The starting design was a 72-residue, three-helix minibinder, modelled against a MSMEG_0570 family nitrogen starvation response protein from Streptomyces, or possibly one domain of it.

Target sequence: MPRLEDFMPEMYFHIRWPNGESQRCYSPSTVVEEYFAAGGTYALTDFVDRSRTALGIAGERVKQKFGFYCTGASDQLAQIERTAAAYTGVPGAQVTVEMLTGADGAVR

Starting binder: SSEEDAREVRRLFYRALREVKTVEDVKRYMREIFRLMIEKGFNLEDDDNGDALSSMYHEMSKAVKEKREAAQ

The predicted pose of the binder on its target:
């Protein structure tokens, strides 16, 4: 019997905002690894665009096949967008993705 | 792993959302959903199936938290 734990691909991307504050961001899917590199630094708007794309892909896959919405992904994107709005107009604002971890907390 | 099979998984998931009250309930329903997907022949290495399992676990866990907070 395969184990359920082996098939739950959720990940977390751990970021640092321009003011130095950290946030752990949820993704239901490993697709986020295709959009962020550990240690990567991204312009604020680029970070938001990547987040929207990665979290959107996961939600759309589930919606198309199973017909339900993933509120975890949409809530996380909304939180990112709200925080990013505080830095609108800050020249050179950047977000650092410090690490990616799996559901068990292991660094990827 | 047909559209009807996916609808059956969704029905079980929505029943679980209505009924879960504890973390143990979430674990029990997640095992039931997992077993159903295996019985129906879903390829569990496909990204969409894995994303769905992770999403369902997250949604049930959220539902338990919300029900607990509403009772306070």
């Amino acid at each position: 019997m395969p184990r359920l734990e082996d098939f739950m691909p959720e990940m977390y991307f751990h970021i640092r905002w321009p003011n130095g504050e950290s946030q752990r961001c949820y993704s239901p899917s490993t697709v986020v690894e295709e959009y962020f590199a550990a240690g990567g630094t991204y312009a604020l708007t680029d970070f938001v665009d990547r987040s929207r794309t990665a979290l959107g892909i996961a939600g759309e896959r589930v919606k198309q096949k199973f017909g339900f919405y993933c509120t975890g992904a949409s809530d996380q994107l909304a939180q990112i967008e709200r925080t990013a709005a505080a830095y609108t107009g800050v020249p050179g604002a950047q977000v650092t993705v410090e690490m990616l971890t799996g559901a068990d907390g292991a660094v990827r | 792993s047909s559209e009807e099979d996916a609808r059956e998984v969704r029905r079980l998931f929505y029943r679980a959302l209505r009924e879960v009250k504890t973390v143990e309930d979430v674990k029990r329903y997640m095992r039931e959903i997992f077993r159903l997907m295996i019985e129906k022949g879903f390829n569990l290495e496909d990204d969409d199936n894995g994303d769905a399992l992770s999403s369902m676990y997250h949604e049930m866990s959220k539902a338990v938290k919300e029900k607990r907070e509403a009772a306070q």

The binder's first helix lay against target Phe66 and Phe68, and its second met the target's N-terminal segment around Leu4 and Phe7. The third touched both patches and formed salt bridges with target Arg61, Lys65 and Asp75. All structures here were predicted, and every verdict on binding was computed from them, not measured. Each variant introduced mutations into the template, the best binder up to that point.

The first variant combined p.Phe13Tyr and p.Phe34Tyr. Binder Phe13 had rested on target Phe68, and Phe34 on target Pro2, Arg3, Leu4 and Phe7. The pair was a predicted regression from the template. Tyr13 kept its partner, while Tyr34 hydrogen-bonded to the backbone of target Pro2 but lost Arg3. The hydroxyls may have cost more to remove from water than the new bond repaid.

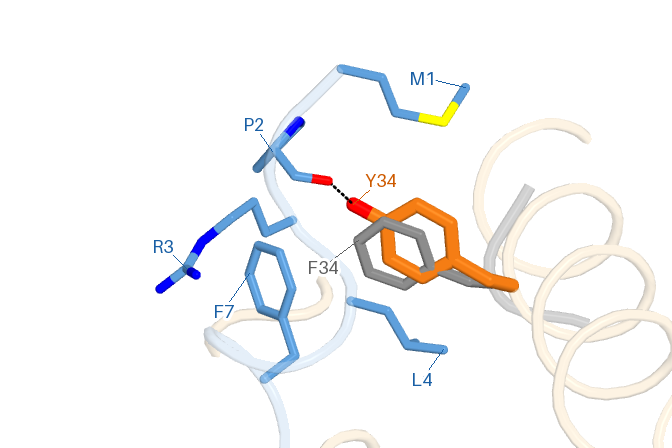
The p.Phe34Tyr site, with the old side chain in gray, the new in orange, and target residues including Pro2, Leu4 and Phe7 in blue. These views use one predicted model apiece and draw its polar contacts as dashes; a bond that most other predictions lack is treated as absent in the text.

Next came p.Asp48Gln, p.Ala52Met and p.Met56Glu. Asp48 had formed a salt bridge with target Lys65, Ala52 had touched target Val62 and Phe66, and Met56 had lain on target Phe68. With these mutations, predicted affinity fell sharply. Gln48 bonded to the backbone of target Arg61, Met52 reached target Phe68, and Glu56 held no lasting contact. Crowding at 52, lost packing at 56 or the missing salt bridge could each have contributed.

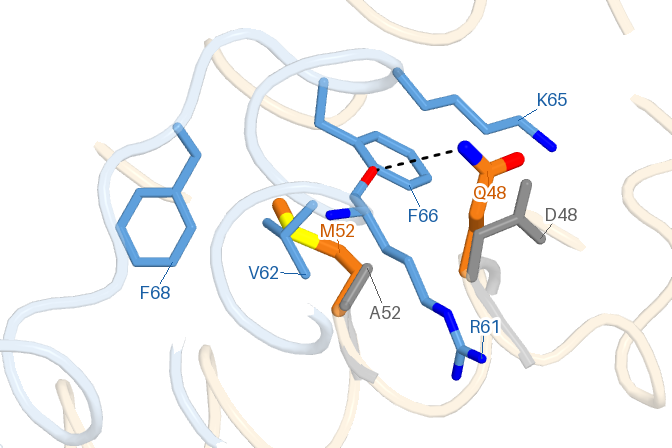
Mutations p.Asp48Gln and p.Ala52Met beside target Arg61, Val62, Lys65, Phe66 and Phe68.

Mutations p.Val9Met and p.Gly50Phe replaced a valine on target Phe66 and a glycine that grazed target Phe7 and Pro9. The expected effect on affinity was detrimental. Met9 kept the same partner, Phe50 only brushed target Phe7, and binder Leu53 lost target Leu4. The added bulk apparently disturbed the fit while buying little packing.

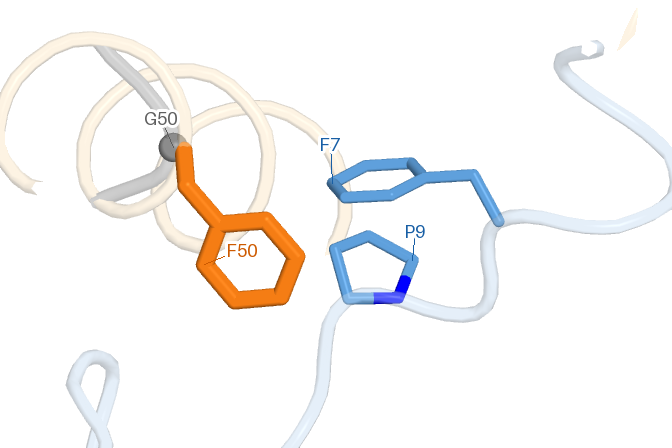
Mutation p.Gly50Phe beside target Phe7 and Pro9.

Mutation p.Glu59Gln changed a residue that had hydrogen-bonded to target Thr71 and to the backbone of Thr71 and Gly72. It was a predicted improvement and became the template. Gln59 kept the side-chain bond to target Thr71 and found the backbone of target Tyr69. A neutral amide probably suited this loop because it can donate as well as accept hydrogen bonds, and is easier to bury than a carboxylate.

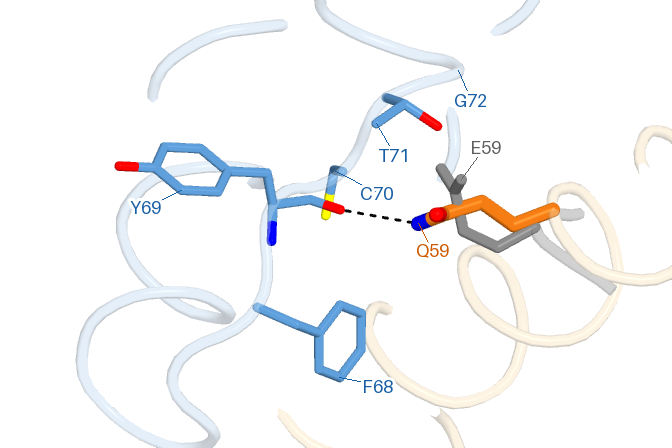
Mutation p.Glu59Gln against the target loop from Phe68 to Gly72.

The following variant carried p.Tyr14Thr, p.Met37Tyr and p.Ala52Ile. Tyr14 had touched target Phe68, while Met37 and Ala52 both met target Phe66. With these changes, computed affinity dropped steeply. No reliable binding pose emerged, so contacts could not explain the loss, although enlarging two neighbours of the same target ring may have crowded it.

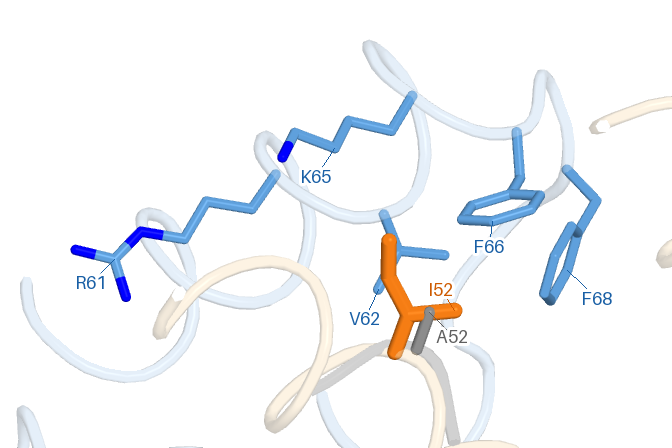
The p.Ala52Ile site with target Val62, Phe66 and Phe68.

Mutation p.Met30Phe replaced a methionine lying against target Leu4. Its predicted effect on affinity was unfavorable. Phe30 kept that contact and added target Met8, but binder Leu53 lost its hold on target Leu4. The rigid ring perhaps shared that leucine less easily than a flexible chain had.

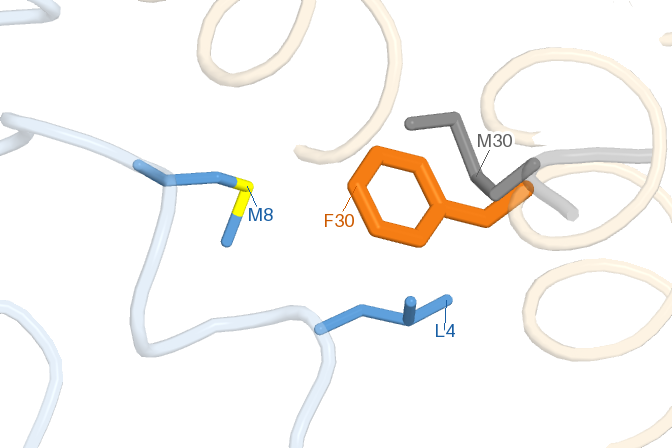
Mutation p.Met30Phe beside target Leu4 and Met8.

Another variant joined p.Phe34Tyr, at the contact with target Arg3, Leu4 and Phe7, to p.Met56Phe, at the contact with target Phe68. In the prediction, this was a large step back from the template. Tyr34 again bonded to the backbone of target Pro2. Phe56 stayed on target Phe68, but binder Arg10 lost that ring and Ala52 lost target Val62. A poor aromatic fit at 56 was plausible, though neither mutation was isolated.

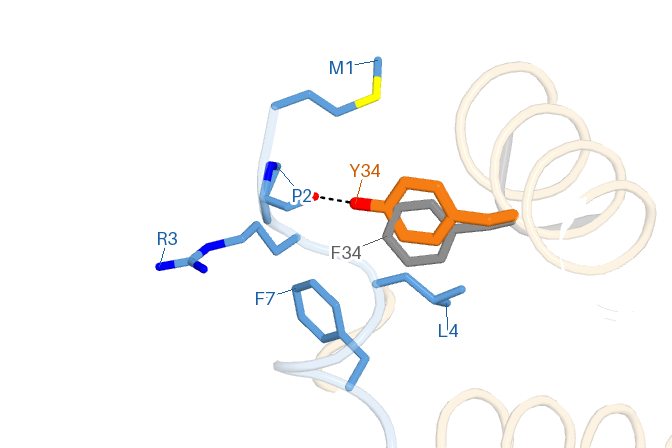
Mutation p.Phe34Tyr among target Met1, Pro2, Arg3, Leu4 and Phe7.

Mutation p.Met56Gly removed that methionine's side chain from target Phe68 altogether. With glycine there, modelled affinity fell greatly. Gly56 made no stable contact, and binder Arg10 lost its hydrogen bond to the backbone of target Phe66. Lost nonpolar packing was the likely cause, perhaps compounded by glycine's tendency to loosen a helix.

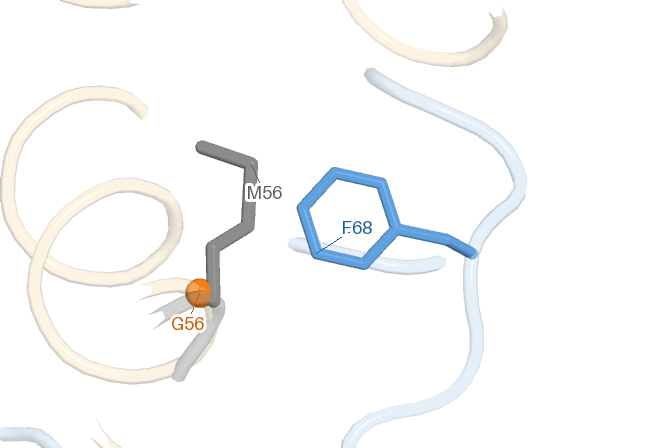
Mutation p.Met56Gly beside target Phe68.

Mutations p.Asp47Pro and p.Asp48Ser replaced aspartates that had formed salt bridges with target Arg61 and Lys65, respectively. The expected effect on affinity was beneficial, and both entered the template. Pro47 and Ser48 lay against target Arg61, while binder Asp46 took over the bridge to target Lys65. Proline often suits the start of a helix, as here, and thinning a run of acidic residues may also have eased repulsion within the binder.

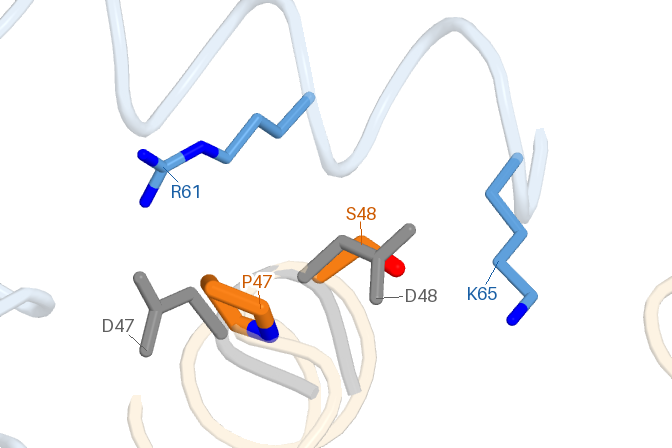
Mutations p.Asp47Pro and p.Asp48Ser beside target Arg61 and Lys65.

Mutation p.Met56Tyr again altered the methionine on target Phe68. It was computed to be a large regression from the template. Tyr56 still touched that ring, but binder Pro47 left target Arg61 and Ser54 lost its bond to the backbone of target Pro28. Such distant shifts suggested that an aromatic side chain at 56 could be housed only by reseating the helix.

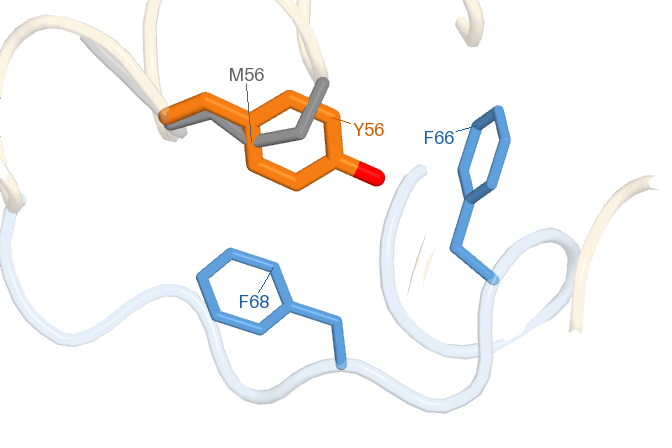
Mutation p.Met56Tyr beside target Phe66 and Phe68.

Mutations p.Pro47Tyr, p.Leu53Tyr and p.His58Leu changed residues that had touched target Arg61, Leu4 and Tyr26, respectively. With all three, predicted affinity declined sharply. Tyr47 moved to target Val31 and Glu34, Tyr53 moved to target Phe7 and Pro9, and Leu58 kept its partner. The new contacts apparently failed to replace the old, though no single mutation could be blamed.

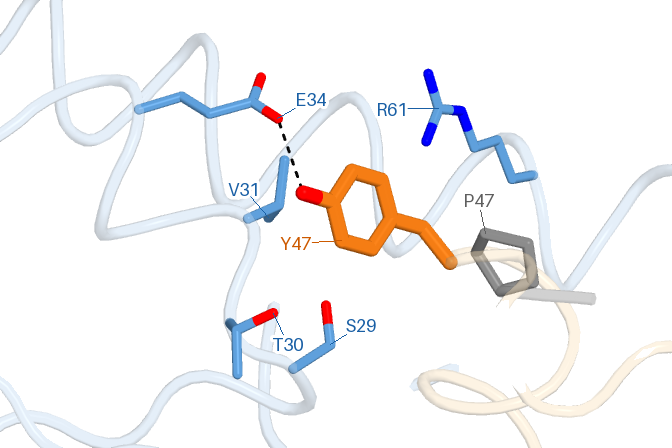
Mutation p.Pro47Tyr with target Val31, Glu34 and Arg61.

Mutation p.Asp46Glu lengthened the loop residue paired with target Lys65. Essentially no effect on affinity was expected, and the template kept aspartate. Glu46 made the same salt bridge, suggesting that the loop and the flexible lysine could accommodate either length.

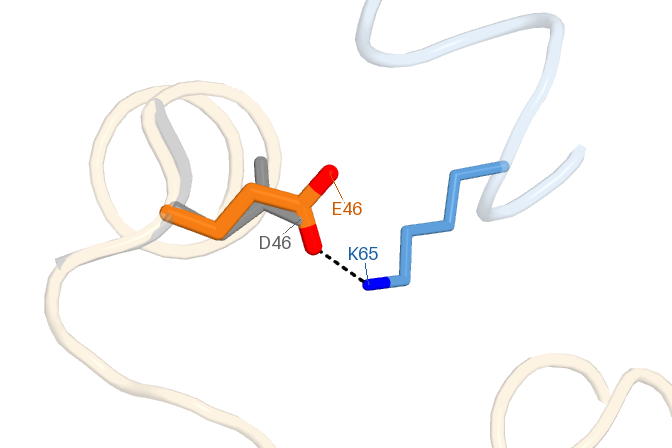
Mutation p.Asp46Glu beside target Lys65.

Mutations p.Ile38Glu and p.Asn49Val replaced an isoleucine on target Pro2 and an asparagine hydrogen-bonded to target Lys65. Predicted binding was about level with the template, and neither was retained. Glu38 only skimmed target Pro2, whereas Val49 settled against target Phe66. A loss and a gain may have cancelled, or both may have mattered little.

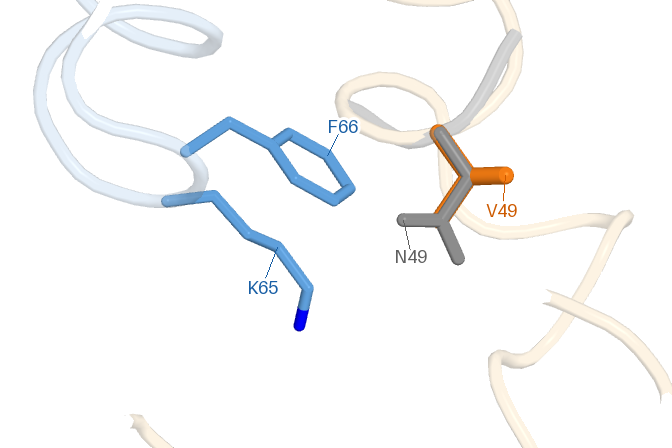
Mutation p.Asn49Val beside target Lys65 and Phe66.

Mutations p.Met30Phe and p.Leu53Val altered two residues that shared target Leu4. With this pair, modelled affinity fell. Phe30 again spanned target Leu4 and Met8, while Val53 touched target Phe7 instead of Leu4. As with p.Met30Phe alone, the extra ring contact seemed not to offset the rearranged packing.

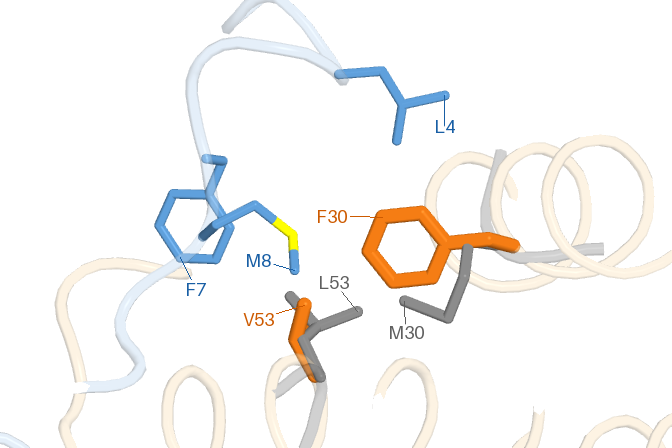
Mutations p.Met30Phe and p.Leu53Val with target Leu4, Phe7 and Met8.

A further variant combined p.Phe42Val and p.Ala52Pro. Loop residue Phe42 had covered target Lys65 and Phe66, and Ala52 had sat among target Val62, Phe66 and Phe68. The predicted effect was strongly detrimental. Val42 made no persistent contact, Pro52 lost target Val62, and the bridge from binder Asp46 to target Lys65 disappeared. The shorter side chain probably uncovered the patch, while proline may have distorted the third helix.

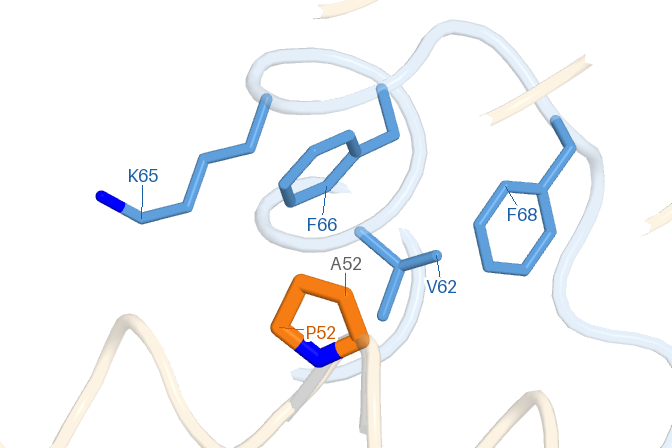
Mutation p.Ala52Pro among target Val62, Lys65, Phe66 and Phe68.

Mutations p.Phe13Gln and p.Phe34Val replaced the rings lying on target Phe68 and on the target's N-terminal segment, respectively. The result was a large predicted regression. Gln13 had no steady partner, Val34 retained only target Phe7, and binder Ile38 and Leu53 lost target Pro2 and Leu4. Thinner packing on both hydrophobic patches was the likely reason.

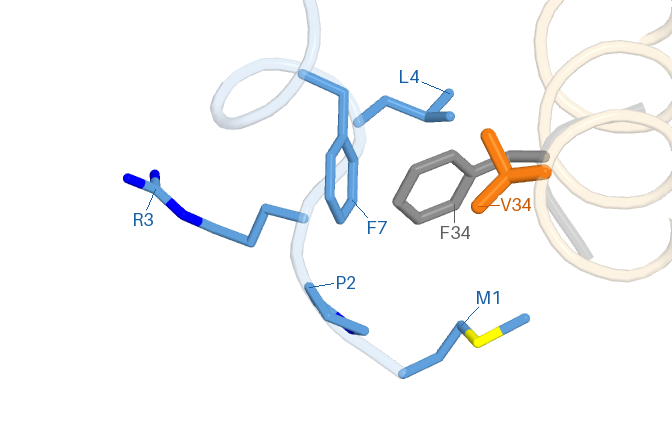
Mutation p.Phe34Val with target Pro2, Arg3, Leu4 and Phe7.

Mutations p.Gly50Ile and p.Ala52Met enlarged the glycine near target Phe7 and Pro9 and the alanine among target Val62, Phe66 and Phe68. With both, computed affinity fell steeply. Ile50 reached target Pro9, but Met52 lost target Val62, binder Met37 left target Phe66, and binder Asp51 left target Ser29. The larger side chains may have wedged apart closely fitted surfaces.

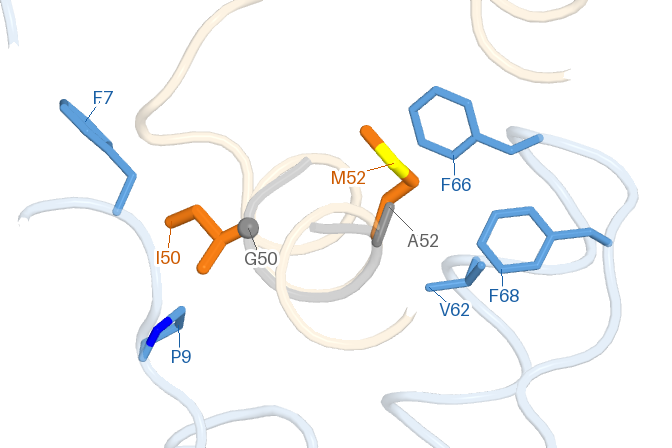
Mutations p.Gly50Ile and p.Ala52Met with target Phe7, Pro9, Val62, Phe66 and Phe68.

Next came p.Glu45Tyr, p.Asn49Val and p.Met60Ile. Asn49 had hydrogen-bonded to target Lys65, while the other two had no consistent contact. The expected effect on affinity was favorable, and all three joined the template. Tyr45 lay on target Phe7, Val49 met target Lys65 and Phe66, and Ile60 remained without a partner. Wider nonpolar coverage was a plausible reason. The earlier neutral variant containing Val49 hinted at a role for Tyr45, but none of the three was tested alone.

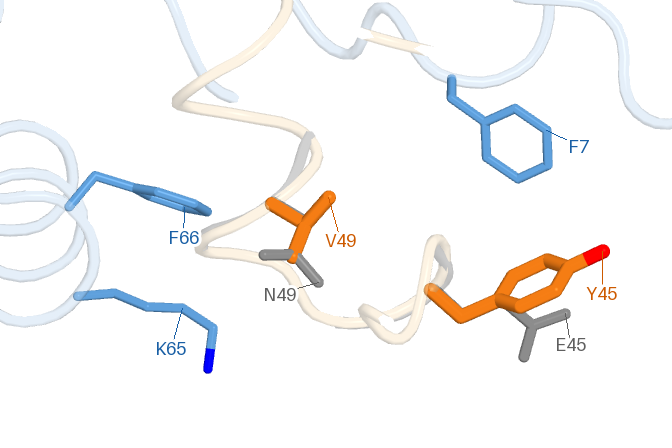
Mutations p.Glu45Tyr and p.Asn49Val with target Phe7, Lys65 and Phe66.

Another variant carried p.Phe34Leu, p.Ser54Arg and p.Ser55Phe. Phe34 had covered the target's N-terminal segment, Ser54 had touched target Glu10 and bonded to the backbone of target Pro28, and Ser55 had met target Cys70. Predicted binding was far below the template's. The binder could not be placed with confidence, leaving no contacts to interpret, though bulky replacements for two interface serines may have obstructed its approach.

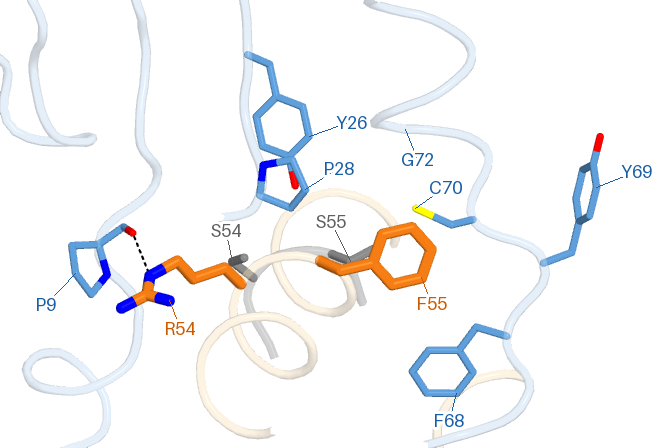
The p.Ser54Arg and p.Ser55Phe sites with target Pro9, Tyr26, Pro28, Phe68 and Cys70.

The best design overall carried p.Glu45Tyr, p.Asp47Pro, p.Asp48Ser, p.Asn49Val, p.Glu59Gln and p.Met60Ile. Its interface was modelled with confidence, and its predicted binding was far better than that of the starting design.

Final binder: SSEEDAREVRRLFYRALREVKTVEDVKRYMREIFRLMIEKGFNLYDPSVGDALSSMYHQISKAVKEKREAAQ

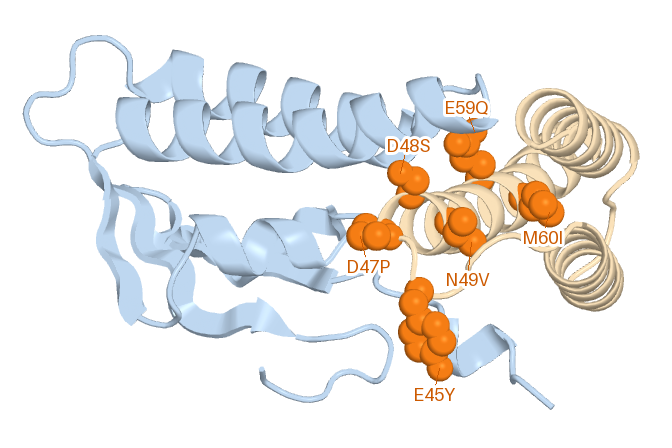
The whole final complex, with the target in pale blue, the binder in pale orange and side chains that differ from the start as orange spheres.

The predictions favored a binder that closely covered two hydrophobic patches. Target Phe66 and Phe68 were enclosed by binder Phe13, Tyr14, Met37, Phe42, Val49, Ala52 and Met56, while target Leu4 and Phe7 were covered by binder Phe34, Leu44, Tyr45 and Leu53. Single mutations gave the clearest preferences: flexible methionine over glycine or tyrosine at 56, methionine over phenylalanine at 30, and neutral glutamine over glutamate at 59. Either acid served at 46, opposite target Lys65.

Combined mutations pointed, less certainly, to phenylalanine at 13, 34 and 42, small residues at 50, 52, 54 and 55, proline and serine at 47 and 48, and added packing from tyrosine at 45 and valine at 49. The predictions disfavored stripping side chains from the hydrophobic patches or adding bulk along the close-fitting middle of the third helix, even when that bulk made new contacts.